Side-chain swaps in a minibinder against a bacterial pilus assembly protein

A helical tyrosine stands out at this site on a bacterial pilus assembly protein, with glutamates on one side of it and valines on the other. A 63-residue minibinder lays its two helices across that surface. All structures and binding changes here are computed, and none is measured.

Target: MNIADANVILRYLLQDAAQFIEPAKDKIENHYIFIPNEVIAEVVYVLEKVYKVERVSIFDALKNLLTYSNITTHDKNMLIEALKVYSEIKIDFVDSLLFAYSKIGSHTVFTFDKKLNQMLDQLRNAK

Starting binder: SPQEMANLAQALRRIMNFLESIREQAEALGGDNSEVYAELLAENSDEHRRLQREVRRAHDVLQ

Backbone model:
Amino acid sequence: MNIADANVILRYLLQDAAQFIEPAKDKIENHYIFIPNEVIAEVVYVLEKVYKVERVSIFDALKNLLTYSNITTHDKNMLIEALKVYSEIKIDFVDSLLFAYSKIGSHTVFTFDKKLNQMLDQLRNAK
Amino acid sequence: SPQEMANLAQALRRIMNFLESIREQAEALGGDNSEVYAELLAENSDEHRRLQREVRRAHDVLQ
């Protein structure tokens, strides 16, 4: 199994180091790869906090990456939902993942966070 | 289960806190660029990989 790390994904998305553009493109596009959830979380963190990328742009870029047929994750639909929530609502990415696990994966989430609880309550009562 | 979700959340928060600590160290060195961050992350690769394994294990249990 080929596991992608965050640096390879970042070089692919940013294309900010000339010597890595083609190697990163090859690794991401020409191999069957698995991207762990913690690697997605790391990519989100670095893009937002180190490179100052807007959350909507992070969502667009990673949603597009996750459409690649050679890429697998634990659950693409759950990750895309977490990224969307993160782009729309002022909560951290871990809380966005927990919400997506509840919405998509039917997992029960216990939290003391008022904002997350409100979102989870609205999900259960959705009309 | 709720406990399995809590364990996963905790593992994810630990790795996110670690990344924030690396970023703070990079800032303290007078760097606000990605190169200092990347160098510091590489210098701490053993801890980084350990935290990644913790998240991986928490996901496996959640299955």

Each variant is built on the reference, meaning the best design so far, and compared with it. Swaps carry forward only when their variant becomes the new reference.

1. E20D+Q63F changes binder E20 in helix 1, which hydrogen bonds to target Y45, and the terminal Q63, which hydrogen bonds to target H74. Predicted engagement of the target is about unchanged, so the start remains the reference. D20 keeps the bond to Y45 and adds one involving the backbone. F63 lies against target H74, Y101 and H107, but binder H59 and L62 lose their hold on Y101, so gains and losses may cancel.

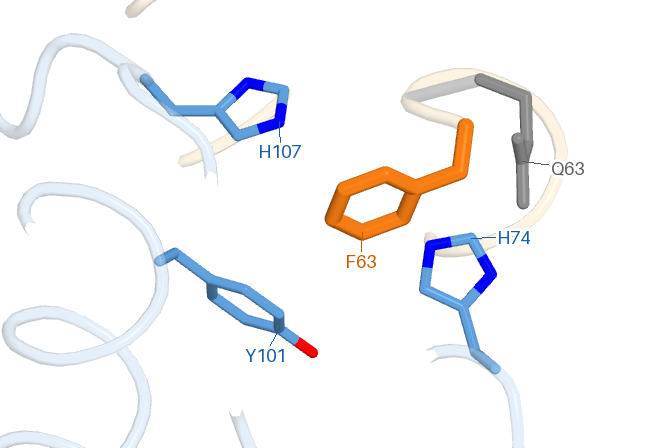
Q63F, with the old side chain in gray, the new one in orange, and target H74, Y101 and H107 in blue. In every panel, a dashed line is a polar contact in that particular model; the text follows the consensus of the predictions, so the two can differ.

2. E20Y puts an aromatic ring in place of the glutamate that bonds to and rests against target Y45. With this swap, the binder is predicted to bind more loosely, and the reference stays. Y20 only grazes Y45, and binder R23 now sits near the like charge of target K52. Both glutamate and aspartate make the hydrogen bond, so its loss is a plausible cause, perhaps helped by the repulsion.

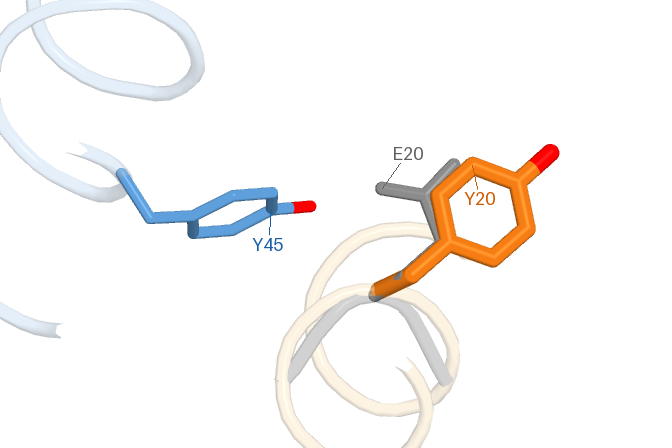
E20Y beside target Y45.

3. Q52M replaces a helix 2 glutamine that hydrogen bonds to target E42. Computed affinity holds steady, and the swap is not kept. M52 contacts target E38 and V39, while binder I15 and H48 stop pressing against E42. The new nonpolar contact seems to roughly repay what is lost.

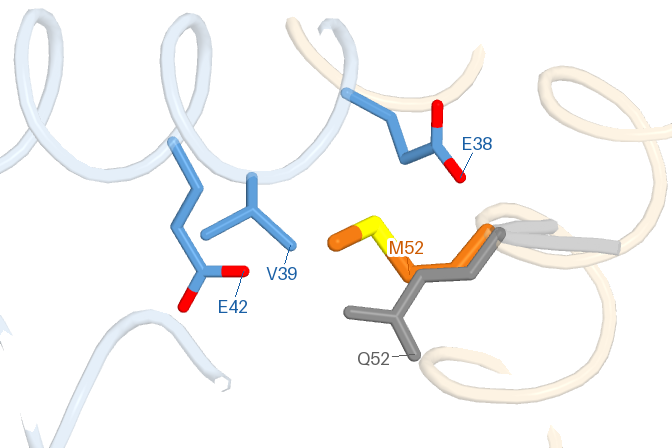
Q52M with target E38, V39 and E42.

4. P2E+R53E changes binder P2, which touches target T108 and F110 from the start of helix 1, and R53 in helix 2, which has no lasting target contact. Modelled engagement stays about level, leaving the reference in place. E2 touches the same residues as the proline, and E53 remains off the interface, which probably explains why the charge changes matter little.

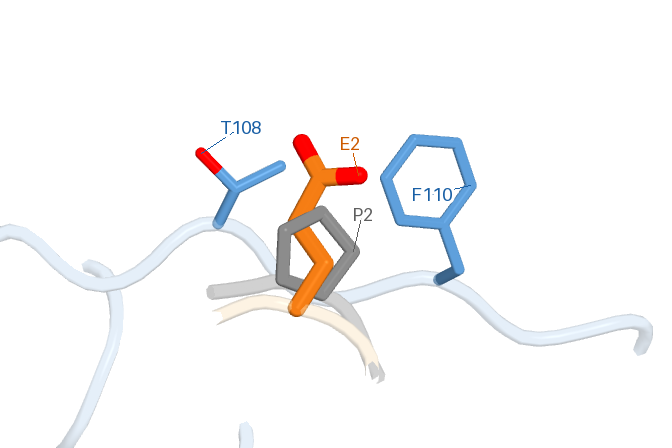
P2E next to target T108 and F110.

5. L8R+R56K replaces the helix 1 leucine resting on target Y101 and the helix 2 arginine salt-bridged to target E38. The binder is predicted to bind far more loosely, and both swaps are dropped. R8 finds no stable partner, K56 hardly reaches E38, and binder H59 and L62 lose contacts around target Y101 and H107. A charge at a nonpolar contact could be responsible, as could the lost salt bridge; this variant cannot separate them.

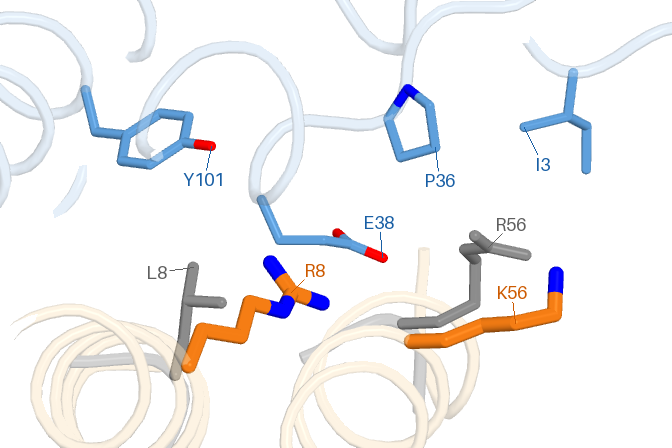
L8R+R56K with target I3, P36, E38 and Y101.

6. L19R+Q52F changes binder L19 in helix 1, which lies against target E42 and Y45, and Q52, which bonds to E42. Predicted affinity declines sharply, so the reference stands. The binder can no longer be placed reliably, leaving no new contacts to interpret. Larger side chains may crowd E42 from both helices, but neither swap can be blamed individually.

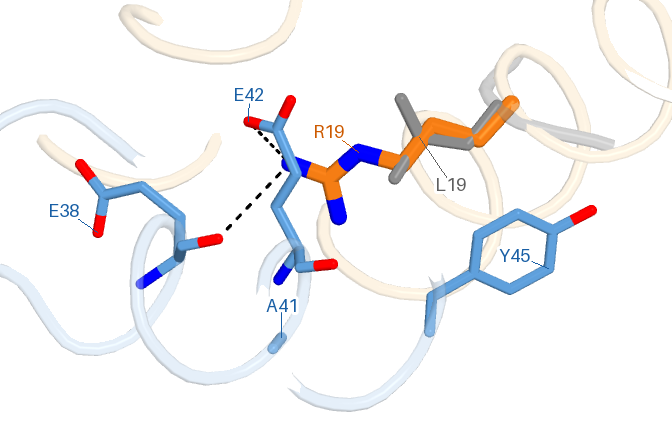
L19R among target E38, A41, E42 and Y45.

7. S34P replaces a serine near the start of helix 2 that touches and hydrogen bonds to target Y51. Predicted engagement intensifies, and this variant becomes the reference. P34 gives up the bond and sits against both V50 and Y51 of the target. Its nonpolar ring probably suits that patch, and proline is generally well tolerated in the first turn of a helix.

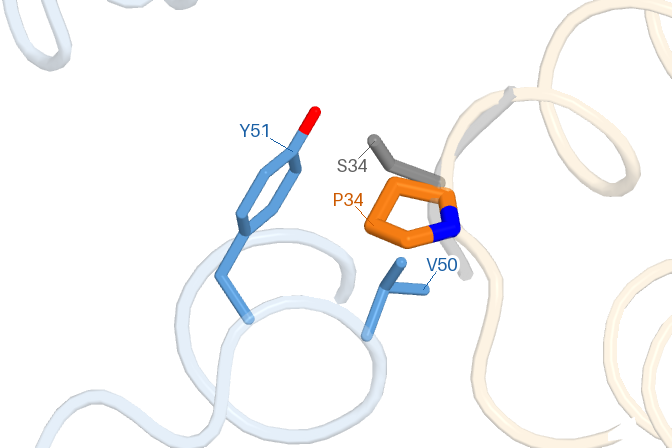
S34P beside target V50 and Y51.

8. R23I changes the helix 1 arginine that hydrogen bonds to target Y45 and stretches along Y45, K49 and V50. The binder is expected to bind much more loosely, so R23 stays. I23 touches the same residues but cannot form the hydrogen bond. This suggests that arginine's polar tip matters and that nonpolar contact alone is not enough here.

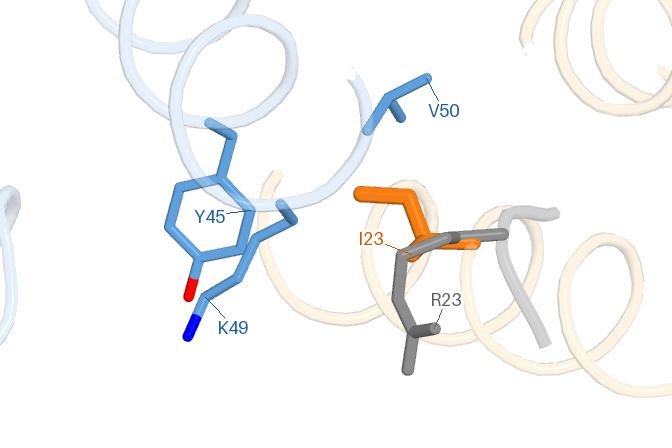
R23I with target Y45, K49 and V50.

9. N33L+Y37F alters two positions early in helix 2: N33, which has no regular target partner, and Y37, which rests on target V46 and V50. Computed affinity improves, and both swaps join S34P in the reference. L33 reaches V50, F37 keeps the valine contacts, and binder I15 picks up target E38, although binder D32 loses a salt bridge to target K52. A more hydrophobic cover for the valines is the likely benefit, with each swap's share unknown.

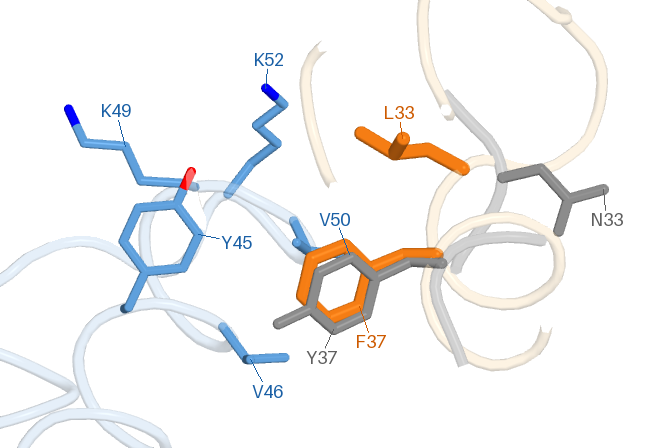
N33L+Y37F with target Y45, V46, K49, V50 and K52.

10. L8Y puts tyrosine where binder L8 leans on target Y101. Modelled engagement strengthens, and the swap enters the reference. Y8 keeps the Y101 contact and hydrogen bonds to target N37, which binder H59 releases. Binder M5 also gains contact with target L98, and binder R56 settles against target E38. Tyrosine probably fits because it offers both a ring for Y101 and a hydroxyl for the nearby amide.

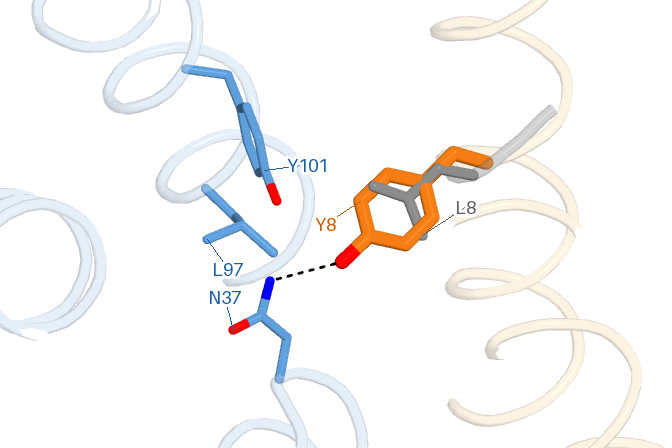
L8Y with target N37, L97 and Y101.

11. E20D+Q63I shortens the binder acid bonded to target Y45 and replaces Q63, which now only brushes target Y101. The binder is predicted to bind about as before, and neither swap is kept. D20 again holds Y45 with an added backbone bond, while I63 meets target H74. Binder Y8 and F37 also reach target L97 and Y45, respectively. The contacts do not explain why these additions bring no gain.

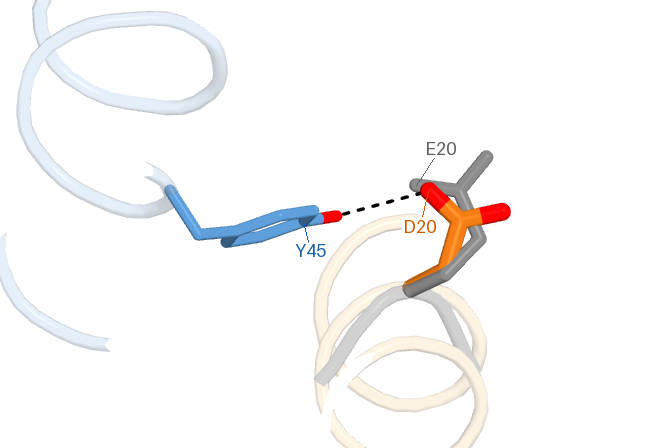
E20D beside target Y45.

12. S45A removes the hydroxyl from a helix 2 serine with no persistent target contact. Predicted affinity holds steady, and the reference is unchanged. A45 does not engage the target either, and alanine's usual preference for helices brings no evident benefit.

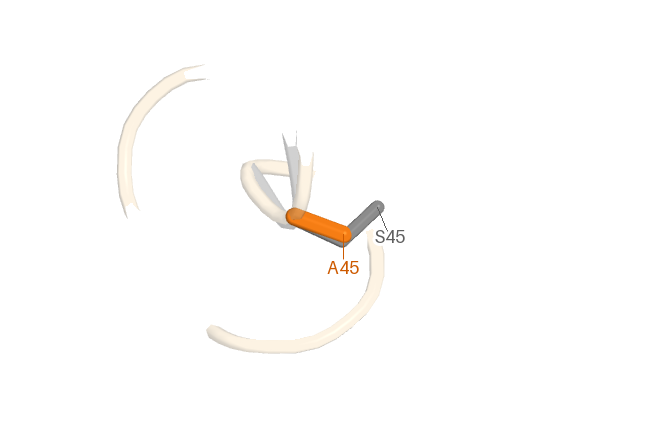
S45A on the binder, with no target residue close enough to draw.

13. R56K, now alone, replaces an arginine that in this reference touches target P36, forms a salt bridge with E38 and hydrogen bonds to H74. Computed engagement is essentially unchanged, and R56 stays. K56 makes only glancing contact with E38, so the arginine's interactions appear dispensable. That points to L8R as the main problem in variant 5, although the reference has changed since then.

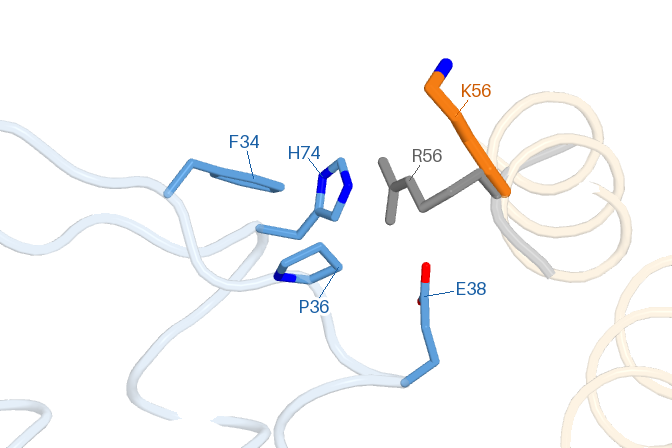
R56K with target F34, P36, E38 and H74.

14. H48R changes the helix 2 histidine that touches and hydrogen bonds to target E42. The binder is expected to bind much as before, so the swap is set aside. R48 forms salt bridges with target D5 and E42, but binder I15 and Q52 lose their E42 contacts. The arginine seems to displace about as much as it adds.

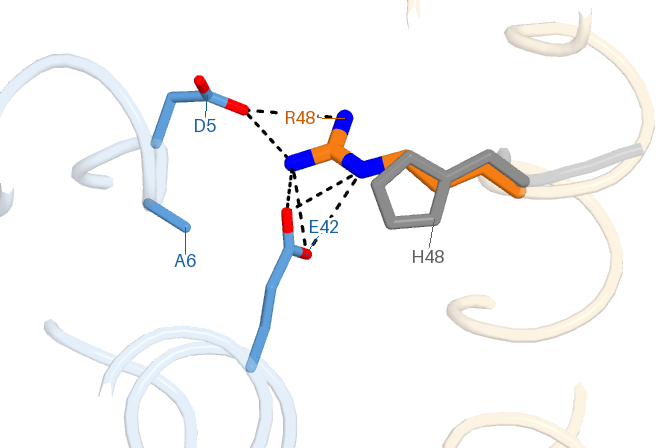
H48R with target D5, A6 and E42.

15. M16S trims the helix 1 methionine lying against target A41 and Y45. Modelled affinity stays about the same, and the reference keeps M16. S16 just skims target V94, and binder I15 and H48 no longer press on target E42. The contacts do not account for so mild a result after these losses.

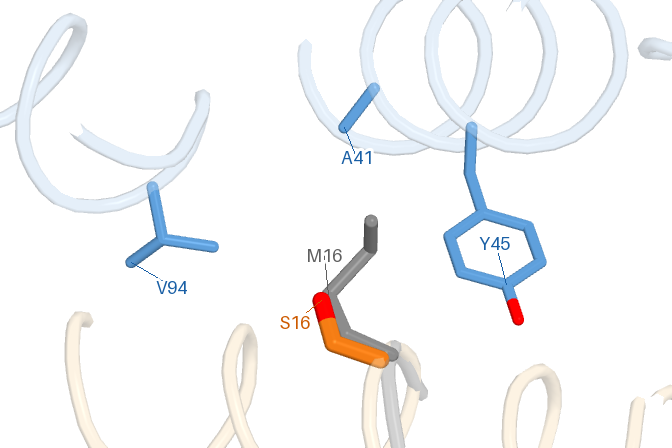
M16S with target A41, Y45 and V94.

16. L62H replaces the leucine at the end of helix 2 that rests on target H107. Predicted engagement persists at about the same level, and the swap is not adopted. H62 makes only faint contact with target Y101 and H107, suggesting that this edge position contributes little.

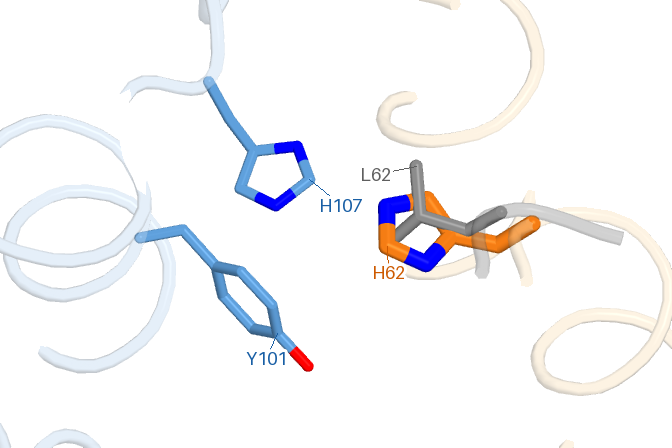
L62H near target Y101 and H107.

The best design overall is variant 10, which carries L8Y+N33L+S34P+Y37F. Its predicted binding is far better than that of the start, and its interface is modelled with confidence.

Final binder: SPQEMANYAQALRRIMNFLESIREQAEALGGDLPEVFAELLAENSDEHRRLQREVRRAHDVLQ

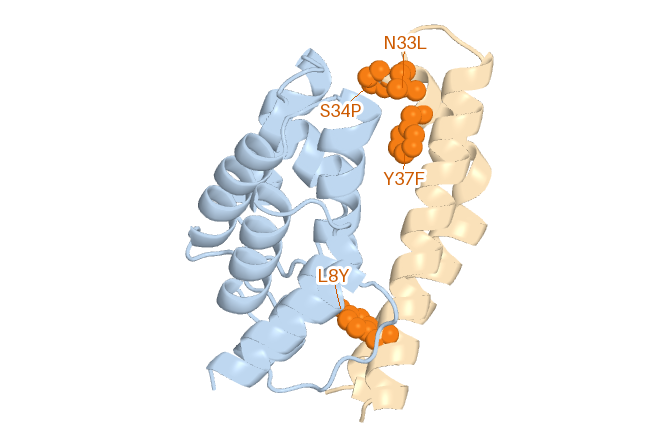
The final complex, with the target in pale blue, the binder in pale orange, and side chains that differ from the start as orange spheres.

For this target, the predictions favor nonpolar cover over its V46, V50 and Y51 patch, supplied by binder P34 and the L33 and F37 pair. At binder position 8, they favor a tyrosine that can lie against target Y101 while bonding to N37. Target Y45 appears to want hydrogen-bonding partners, with arginine at binder position 23 and either glutamate or aspartate at 20.

Binder L19 is prudent to keep beside target E42 and Y45, although it is only changed as part of a pair. Binder A9, L12 and R13 cover the target's D92 to L98 stretch, with R13 salt-bridged to D92 and D95, but no variant tests them. Binder positions 2, 16, 45, 48, 53, 62 and 63 tolerate the swaps tried, and Q52M and R56K are each neutral alone, so an extra contact need not mean better predicted binding.

The predictions argue against giving up the hydrogen bonds to target Y45, as E20Y and R23I do. With less certainty, they also argue against a positive charge at binder position 8 and against enlarging positions 19 and 52 together around target E42.